A minibinder against a MerR family transcriptional regulator

The starting design was a 70-residue helical minibinder that lay against a MerR family DNA-binding transcriptional regulator from Micrococcales. All structures and outcomes here were computed, so each change in binding is a prediction and not a measurement.

Target sequence: MHIGEMAEKSGLSSRTLRHYEDIGLIPATGRTEGGFRVYTDDDFRRLMTIRRMKALNYSTAEMGELLALLDIVESDAPTQQRSDARGTLEALLEDARIRREKLARQVERADEFLGILRTRLG

Starting binder sequence: NKKVRDLQKLVRKIARMLRKAKKNGESGAVIRGIKHALVVAKIALRRAALEADVSDEVDAFLAQVEAENQ

Co-folded model of the target and the binder:
């Protein structure tokens, strides 16, 4: 699919998609002989993974590190390199759980405040 | 909080090790090992920050460390 279709399906701007390509979050892949940028289904899945990481407040650099580890695990890299990447990803699962817990606390605080407002407006 | 401050110092130390290893052209295996150690240290720090209710302060600290390592 072309950049316009990808932007529509992902809910992201074409500028954001080009930025992610420029910084290496999504691969600079799939050009026609005319030089037009085309995106694969794998590119779309990768972009959806990026959106989920943004929801947990991962920085661009952190997202790049996470995606690189995922790529290594699924690659032809030597067994030890894949094993090391898997071990780091298991640790990063715990990091994601901690980030989720921080968000859950913010929701609790927001709900407490909404309760205060309802009571006062009551 | 002393635990949070001690873990911040540890994260800074490992981050400096990573910068130095990259600058010195150390092997991929060495770089990966230091990166893993940094991940583990950051996890311990985030957990301590959550328990001490200083997660926003620690997130800012970690963002600064990341910027210094770019």
């Amino acid at each position: 699919m072309h950049i316009g279709e990808m932007a529509e399906k992902s809910g992201l701007s074409s500028r954001t998609l080009r930025h992610y390509e420029d910084i290496g979050l999504i691969p600079a892949t799939g050009r026609t002989e005319g030089g037009f940028r085309v995106y694969t289904d794998d590119d779309f899945r990768r972009l959806m993974t990026i959106r989920r990481m943004k929801a947990l407040n991962y920085s661009t650099a952190e997202m790049g590190e996470l995606l690189a580890l995922l790529d290594i695990v699924e690659s032809d890299a030597p067994t030890q390199q894949r094993s090391d990447a898997r071990g780091t990803l298991e640790a990063l699962l715990e990091d994601a759980r901690i980030r989720r817990e921080k968000l859950a606390r913010q929701v609790e605080r927001a709900d407490e405040f909404l309760g205060i407002l309802r009571t006062r407006l009551g | 909080n002393k635990k949070v401050r001690d873990l911040q110092k540890l994260v800074r130390k490992i981050a400096r090790m990573l910068r130095k290893a990259k600058k010195n052209g150390e092997s991929g295996a060495v770089i990966r090992g230091i990166k893993h150690a940094l991940v583990v240290a950051k996890i311990a720090l985030r957990r301590a920050a959550l328990e001490a209710d200083v997660s926003d302060e620690v997130d800012a600290f970690l963002a600064q460390v990341e910027a210094e390592n770019q």

The binder's second helix ran along the target helix spanning Q81 to R109. Binder R32, K35, R46 and R47 formed salt bridges with target acids, H36 hydrogen-bonded to target T88, and V39, I43 and L50 supplied nonpolar contact. In the following loop and third helix, binder D53, D56 and D59 paired with target R109 or K102. Each trial was compared with the parent sequence, the best design up to that point. Substitutions always refer to the binder.

Trial 1 made I43T, and predicted affinity increased. In the middle of the second helix, isoleucine had rested on target A91 and D95. Threonine sat against E94 and D95, while binder V39 picked up A91. A smaller side chain may have fitted this acidic stretch more easily. I43T was carried forward.

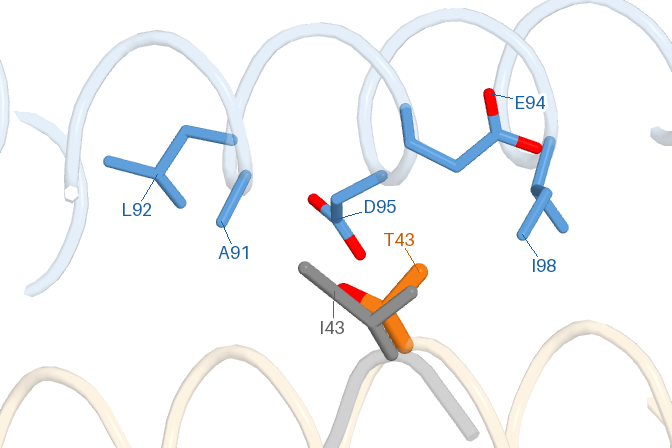
I43T near target A91, E94 and D95, with the old side chain gray, the new one orange and target residues blue. The close-ups each come from a single predicted structure, whose polar contacts are dashed; the description keeps to bonds found in a majority of the models.

Trial 2, V39G+V40A+R47Q+D53Y, came out far behind in the prediction. The variant could not be placed reliably on the target. Binder V39 had covered target T88, A91 and L92, V40 had grazed A91, and R47 and D53 had paired with E94 and R109. Losing nonpolar bulk and charge together plausibly explained the result.

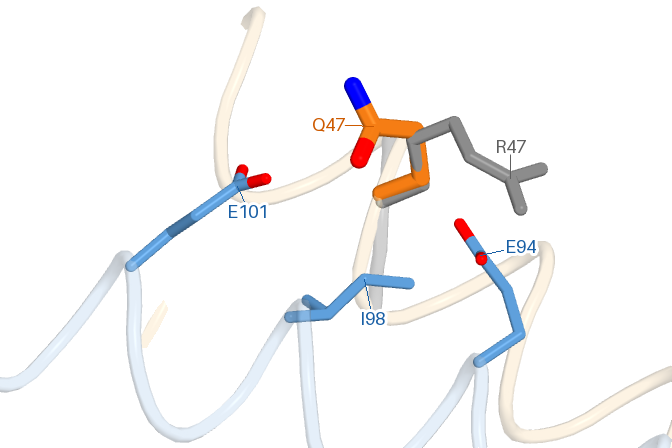
R47Q, laid onto the parent's pose, near target E94, I98 and E101.

In trial 3, R47G+D53L+D59E was predicted to weaken binding greatly. No dependable complex emerged. Glycine removed the side chain that had bridged to target E94 and lain on I98, and leucine had no charge to offer R109. D59E lengthened the acid facing target K102 but kept its charge, and its own effect was unknown.

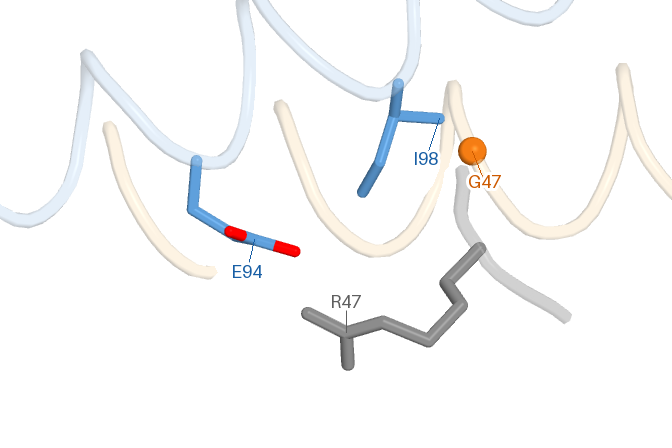
R47G, laid onto the parent's pose, near target E94 and I98.

With T43I+E51D+L62F+N69D in trial 4, predicted affinity decreased. Isoleucine returned to target A91 and D95, and binder V39 lost A91. Binder R46 gave up its salt bridge to E62 and lay against I98 and R99, while R47 lost its bridge to E94. The other substituted positions had no lasting target contact. The result agreed with trial 1 in suggesting that isoleucine was too bulky here.

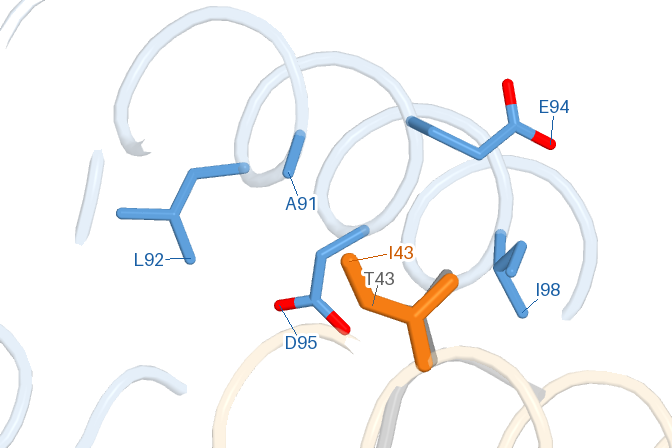
T43I near target A91, E94 and D95.

Trial 5 introduced F61W, which left predicted binding about the same. Neither aromatic side chain on the third helix held a contact with the target, and the parent sequence was retained.

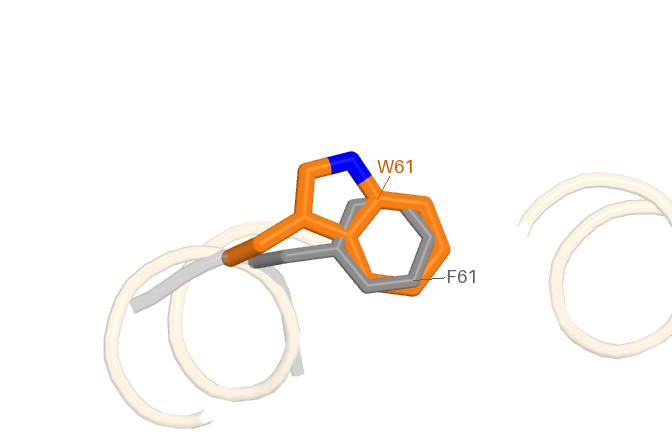
F61W, with no target residue close enough to draw.

R32E+V40F+S55K+E66L, in trial 6, fell far behind in the prediction. Its position on the target was uncertain. R32E put an acid where arginine had paired with target D84, and S55K put a positive charge beside target K102, so repulsion was likely at both. V40F added a large ring near A91, and E66L removed the group that had hydrogen-bonded to S59.

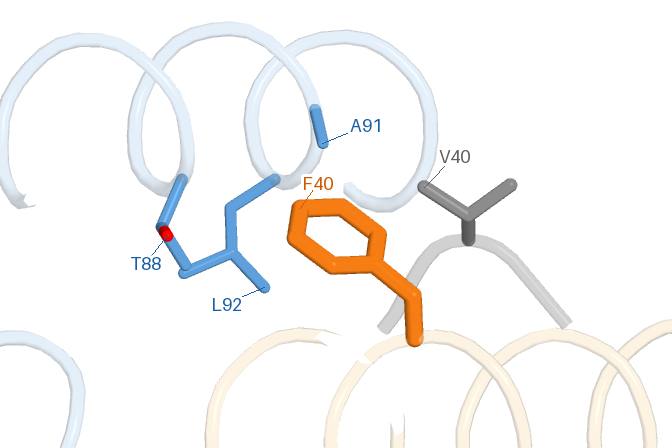
V40F, laid onto the parent's pose, near target T88, A91 and L92.

Trial 7 combined K35R+H36F+L50V+D59I, and predicted affinity decreased sharply. There was no trustworthy binding pose. K35R preserved the charge facing target E65, but phenylalanine could not repeat histidine's hydrogen bond to T88. Valine shortened the side chain that had spanned target E101, K102 and R105, and isoleucine removed an acidic partner of K102. Any of these might have contributed.

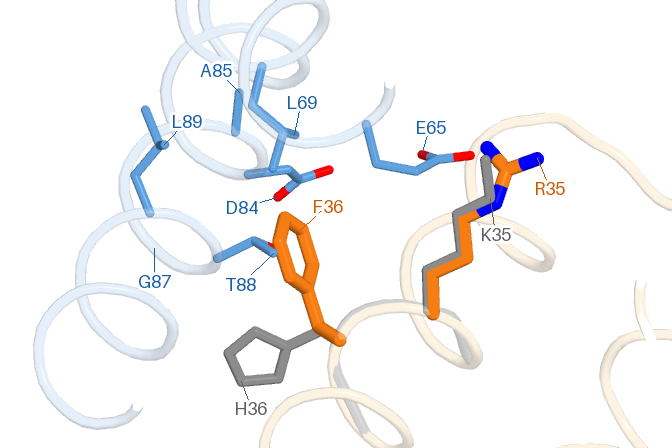
H36F and K35R, laid onto the parent's pose, near target E65, D84 and T88.

Trial 8, K3R+T43V+A44K+E51D, came out ahead in the prediction. Valine kept threonine's contacts with target E94 and D95, suggesting that position 43 depended more on small size than on a hydroxyl. The other new residues made no persistent target contact. Binder D53 gained a salt bridge to R105, while R32 lost its bridge to D84 and V39 lost A91. No one substitution could be credited, and all four entered the parent sequence.

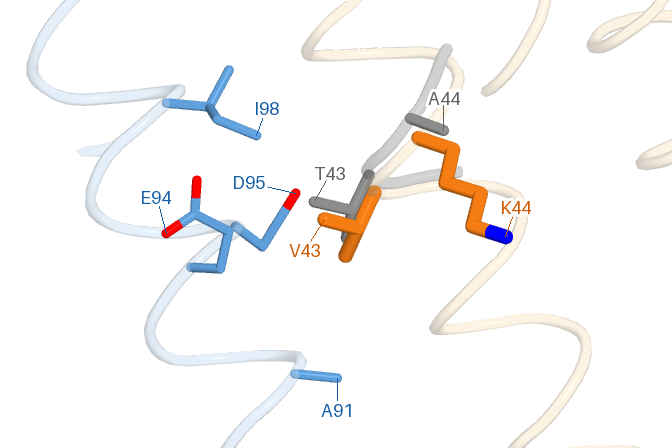
T43V and A44K near target A91, E94 and D95.

In trial 9, H36Y+R46L+S55D was predicted to weaken binding substantially. Tyrosine lay on target G87 and T88 without histidine's hydrogen bond. Leucine kept arginine's contact with I98 but lost the salt bridges to E62 and D95, and D55 touched K102 much as serine had. Binder R32 regained D84 but left Q81, K35 lost E65, and V39 lost T88. Nonpolar contact seemed a poor replacement for the polar pairings.

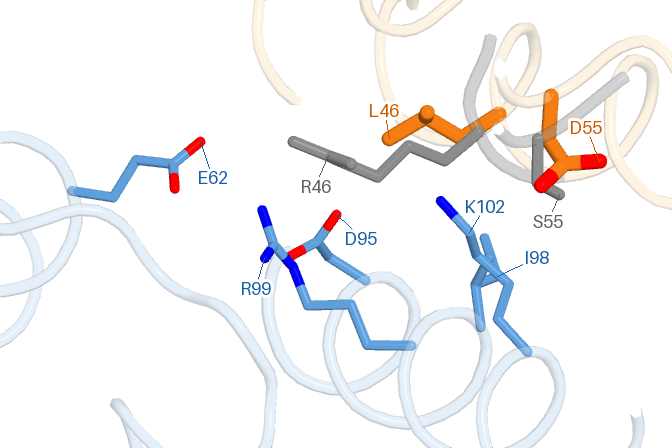
R46L and S55D near target E62, D95, I98 and K102.

Predicted affinity decreased steeply in trial 10, with H36S+R47K+L50E. The modelled complex was unreliable. Serine may have been too short to reach target T88, and lysine lacked the broad charged head with which arginine had bridged E94 and E101. L50E replaced a nonpolar contact with an acid next to target E101.

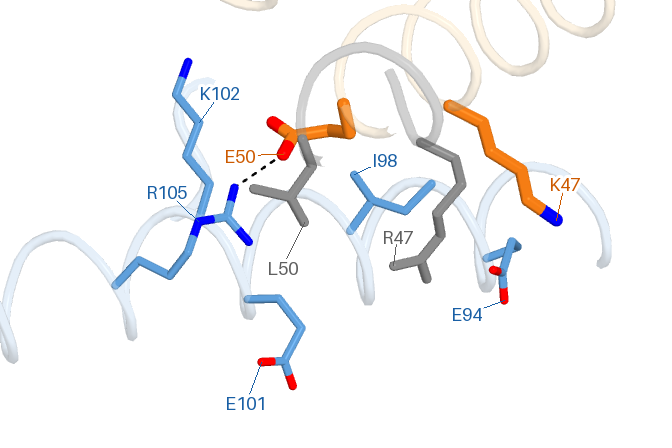
L50E and R47K near target E94, I98, E101 and R105.

Trial 11 made H36N+D53S+E66V and finished far behind in the prediction. No clear placement was found. Asparagine could in principle still hydrogen-bond to target T88, but serine lacked the charge that had engaged R105 and R109. Valine could not hydrogen-bond to S59, and any relief from removing the acid near target E62 was apparently not enough.

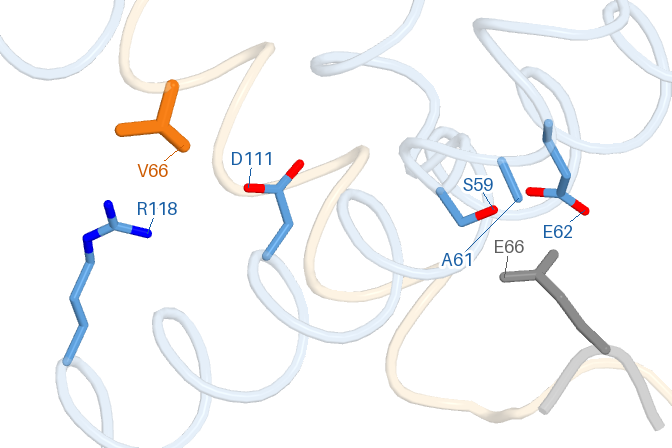
E66V, laid onto the parent's pose, near target S59, A61 and E62.

For V39I+D53N+S55Q in trial 12, predicted affinity decreased by a wide margin. Isoleucine kept target L92 but lost T88, glutamine still touched K102, and binder K35 lost its bridge to E65. Asparagine, similar to aspartate in shape but neutral, lost the salt bridges to R105 and R109 and only brushed the latter. This pointed to a role for charge in the loop, though it was not tested alone.

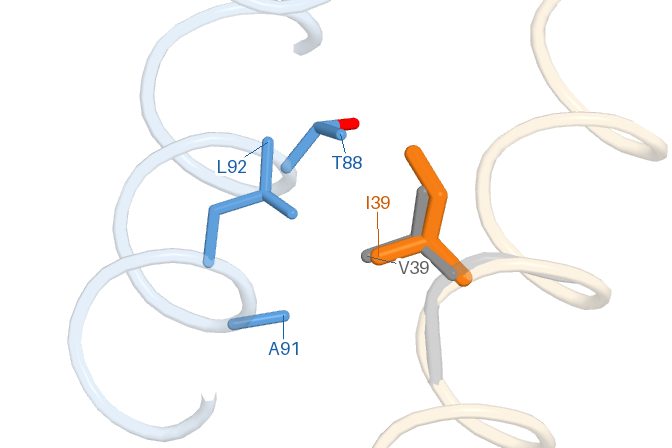
V39I near target T88, A91 and L92.

Trial 13, R46Y+L50W+S55D+D56Y, was predicted to weaken binding severely. The variant found no convincing pose. Tyrosines replaced the partners of target E62 and D95 at position 46 and of K102 at position 56, and the acid added at 55 did not compensate. Tryptophan may also have crowded the surface around E101, K102 and R105.

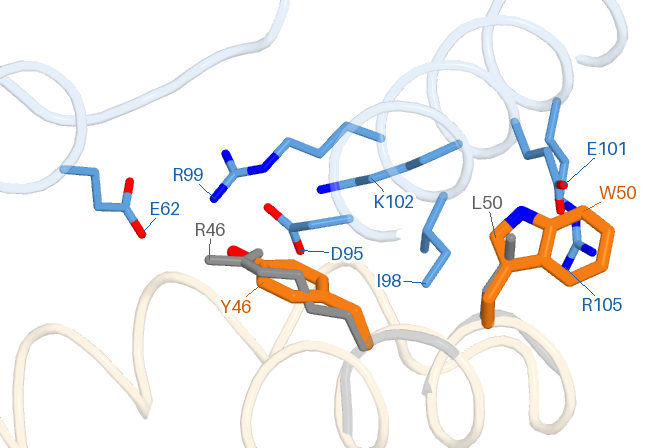
R46Y and L50W, laid onto the parent's pose, near target E62, D95, K102 and R105.

V39Y+R46E+S55Y+D56K came out far behind in the prediction for trial 14. Its binding mode remained unresolved. The charge reversals would have set an acid against target E62 and D95 and a lysine against K102. The tyrosines added bulk where small side chains had met T88, L92 and K102.

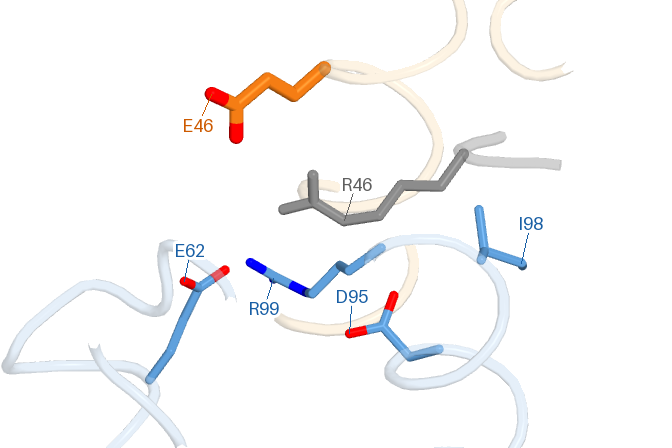
R46E, laid onto the parent's pose, near target E62, D95 and R99.

Trial 15 made M17I+A49G+A52S, which was predicted to strengthen binding. None of these positions, 17 on the first helix and the others near the end of the second, held a target contact before or after. Binder R32 recovered its bridge to D84 and L50 reached I98, while D53 lost R105. A small shift in the binder's seating was possible, but the contacts did not settle the cause. All three substitutions were kept.

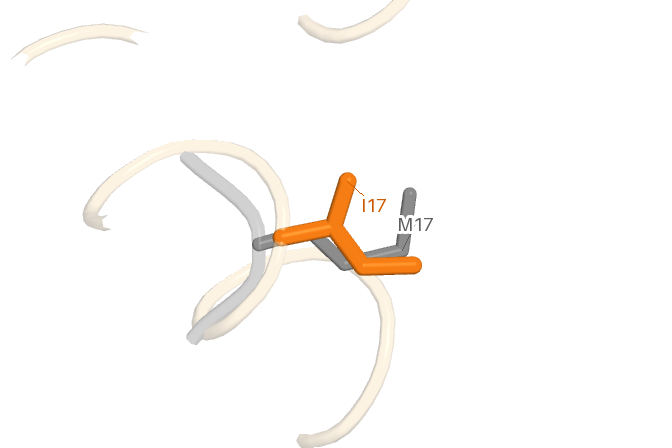
M17I, with no target residue close enough to draw.

In trial 16, K35E+R46N+R47Q+E66S brought a large decrease in predicted affinity. The complex could not be modelled with confidence. K35E faced target E65 with a like charge, and neutral amides replaced the arginines serving E62, D95, E94 and E101. Serine shortened the side chain that had reached S59. The lost charge matching was the likely cause.

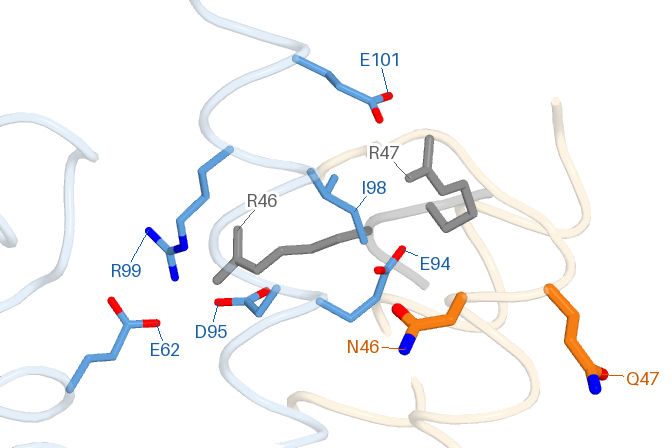
R46N and R47Q, laid onto the parent's pose, near target E62, E94, D95 and E101.

Trial 17 tested Q8M, and predicted binding was essentially unchanged. This first-helix position had no sustained target contact with either side chain, and the parent sequence stayed.

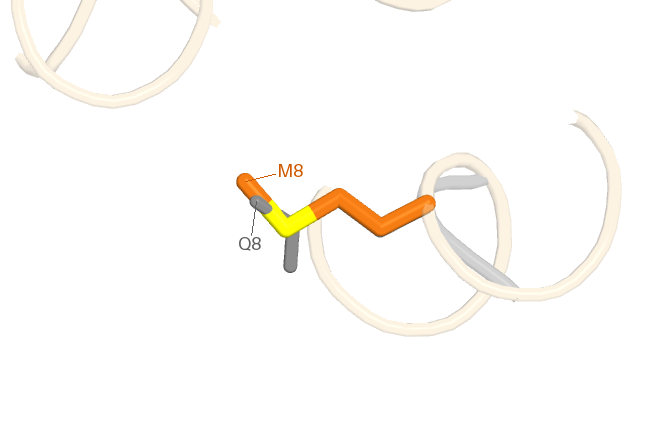
Q8M, with no target residue close enough to draw.

The best design overall came from trial 15 and differed from the start by K3R+M17I+I43V+A44K+A49G+E51D+A52S. It came out far ahead of the start in the prediction, with a confidently modelled interface.

Final binder sequence: NKRVRDLQKLVRKIARILRKAKKNGESGAVIRGIKHALVVAKVKLRRAGLDSDVSDEVDAFLAQVEAENQ

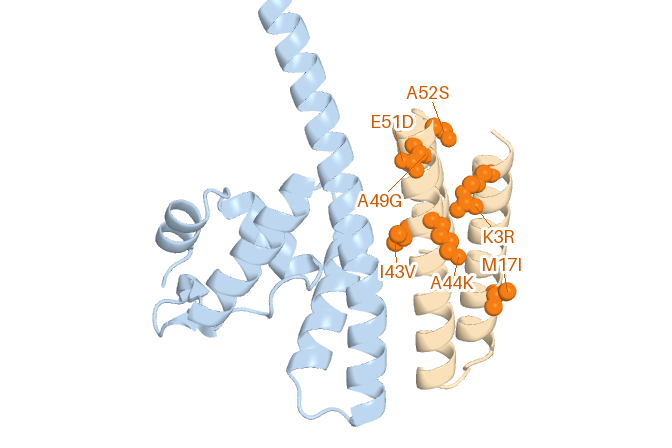
The final complex, with the target pale blue, the binder pale orange and side chains that differ from the start as orange spheres.

The predictions favored a binder whose charges complemented the target's. Basic residues at binder positions 32, 35, 46 and 47 met the target acids D84, E65, E62, D95, E94 and E101, while acids at 53, 56 and 59 met target R109 and K102. Binder H36 and E66 supplied hydrogen bonds to T88 and S59, V39 covered T88 and L92, L50 lay across I98 to R105, and a small S55 sat beside K102. Position 43 was best served by threonine or valine instead of isoleucine. The predictions argued against neutralizing or reversing the paired charges and against adding large aromatic rings to the binding face, although those changes were only tried in combination, leaving each position's share uncertain.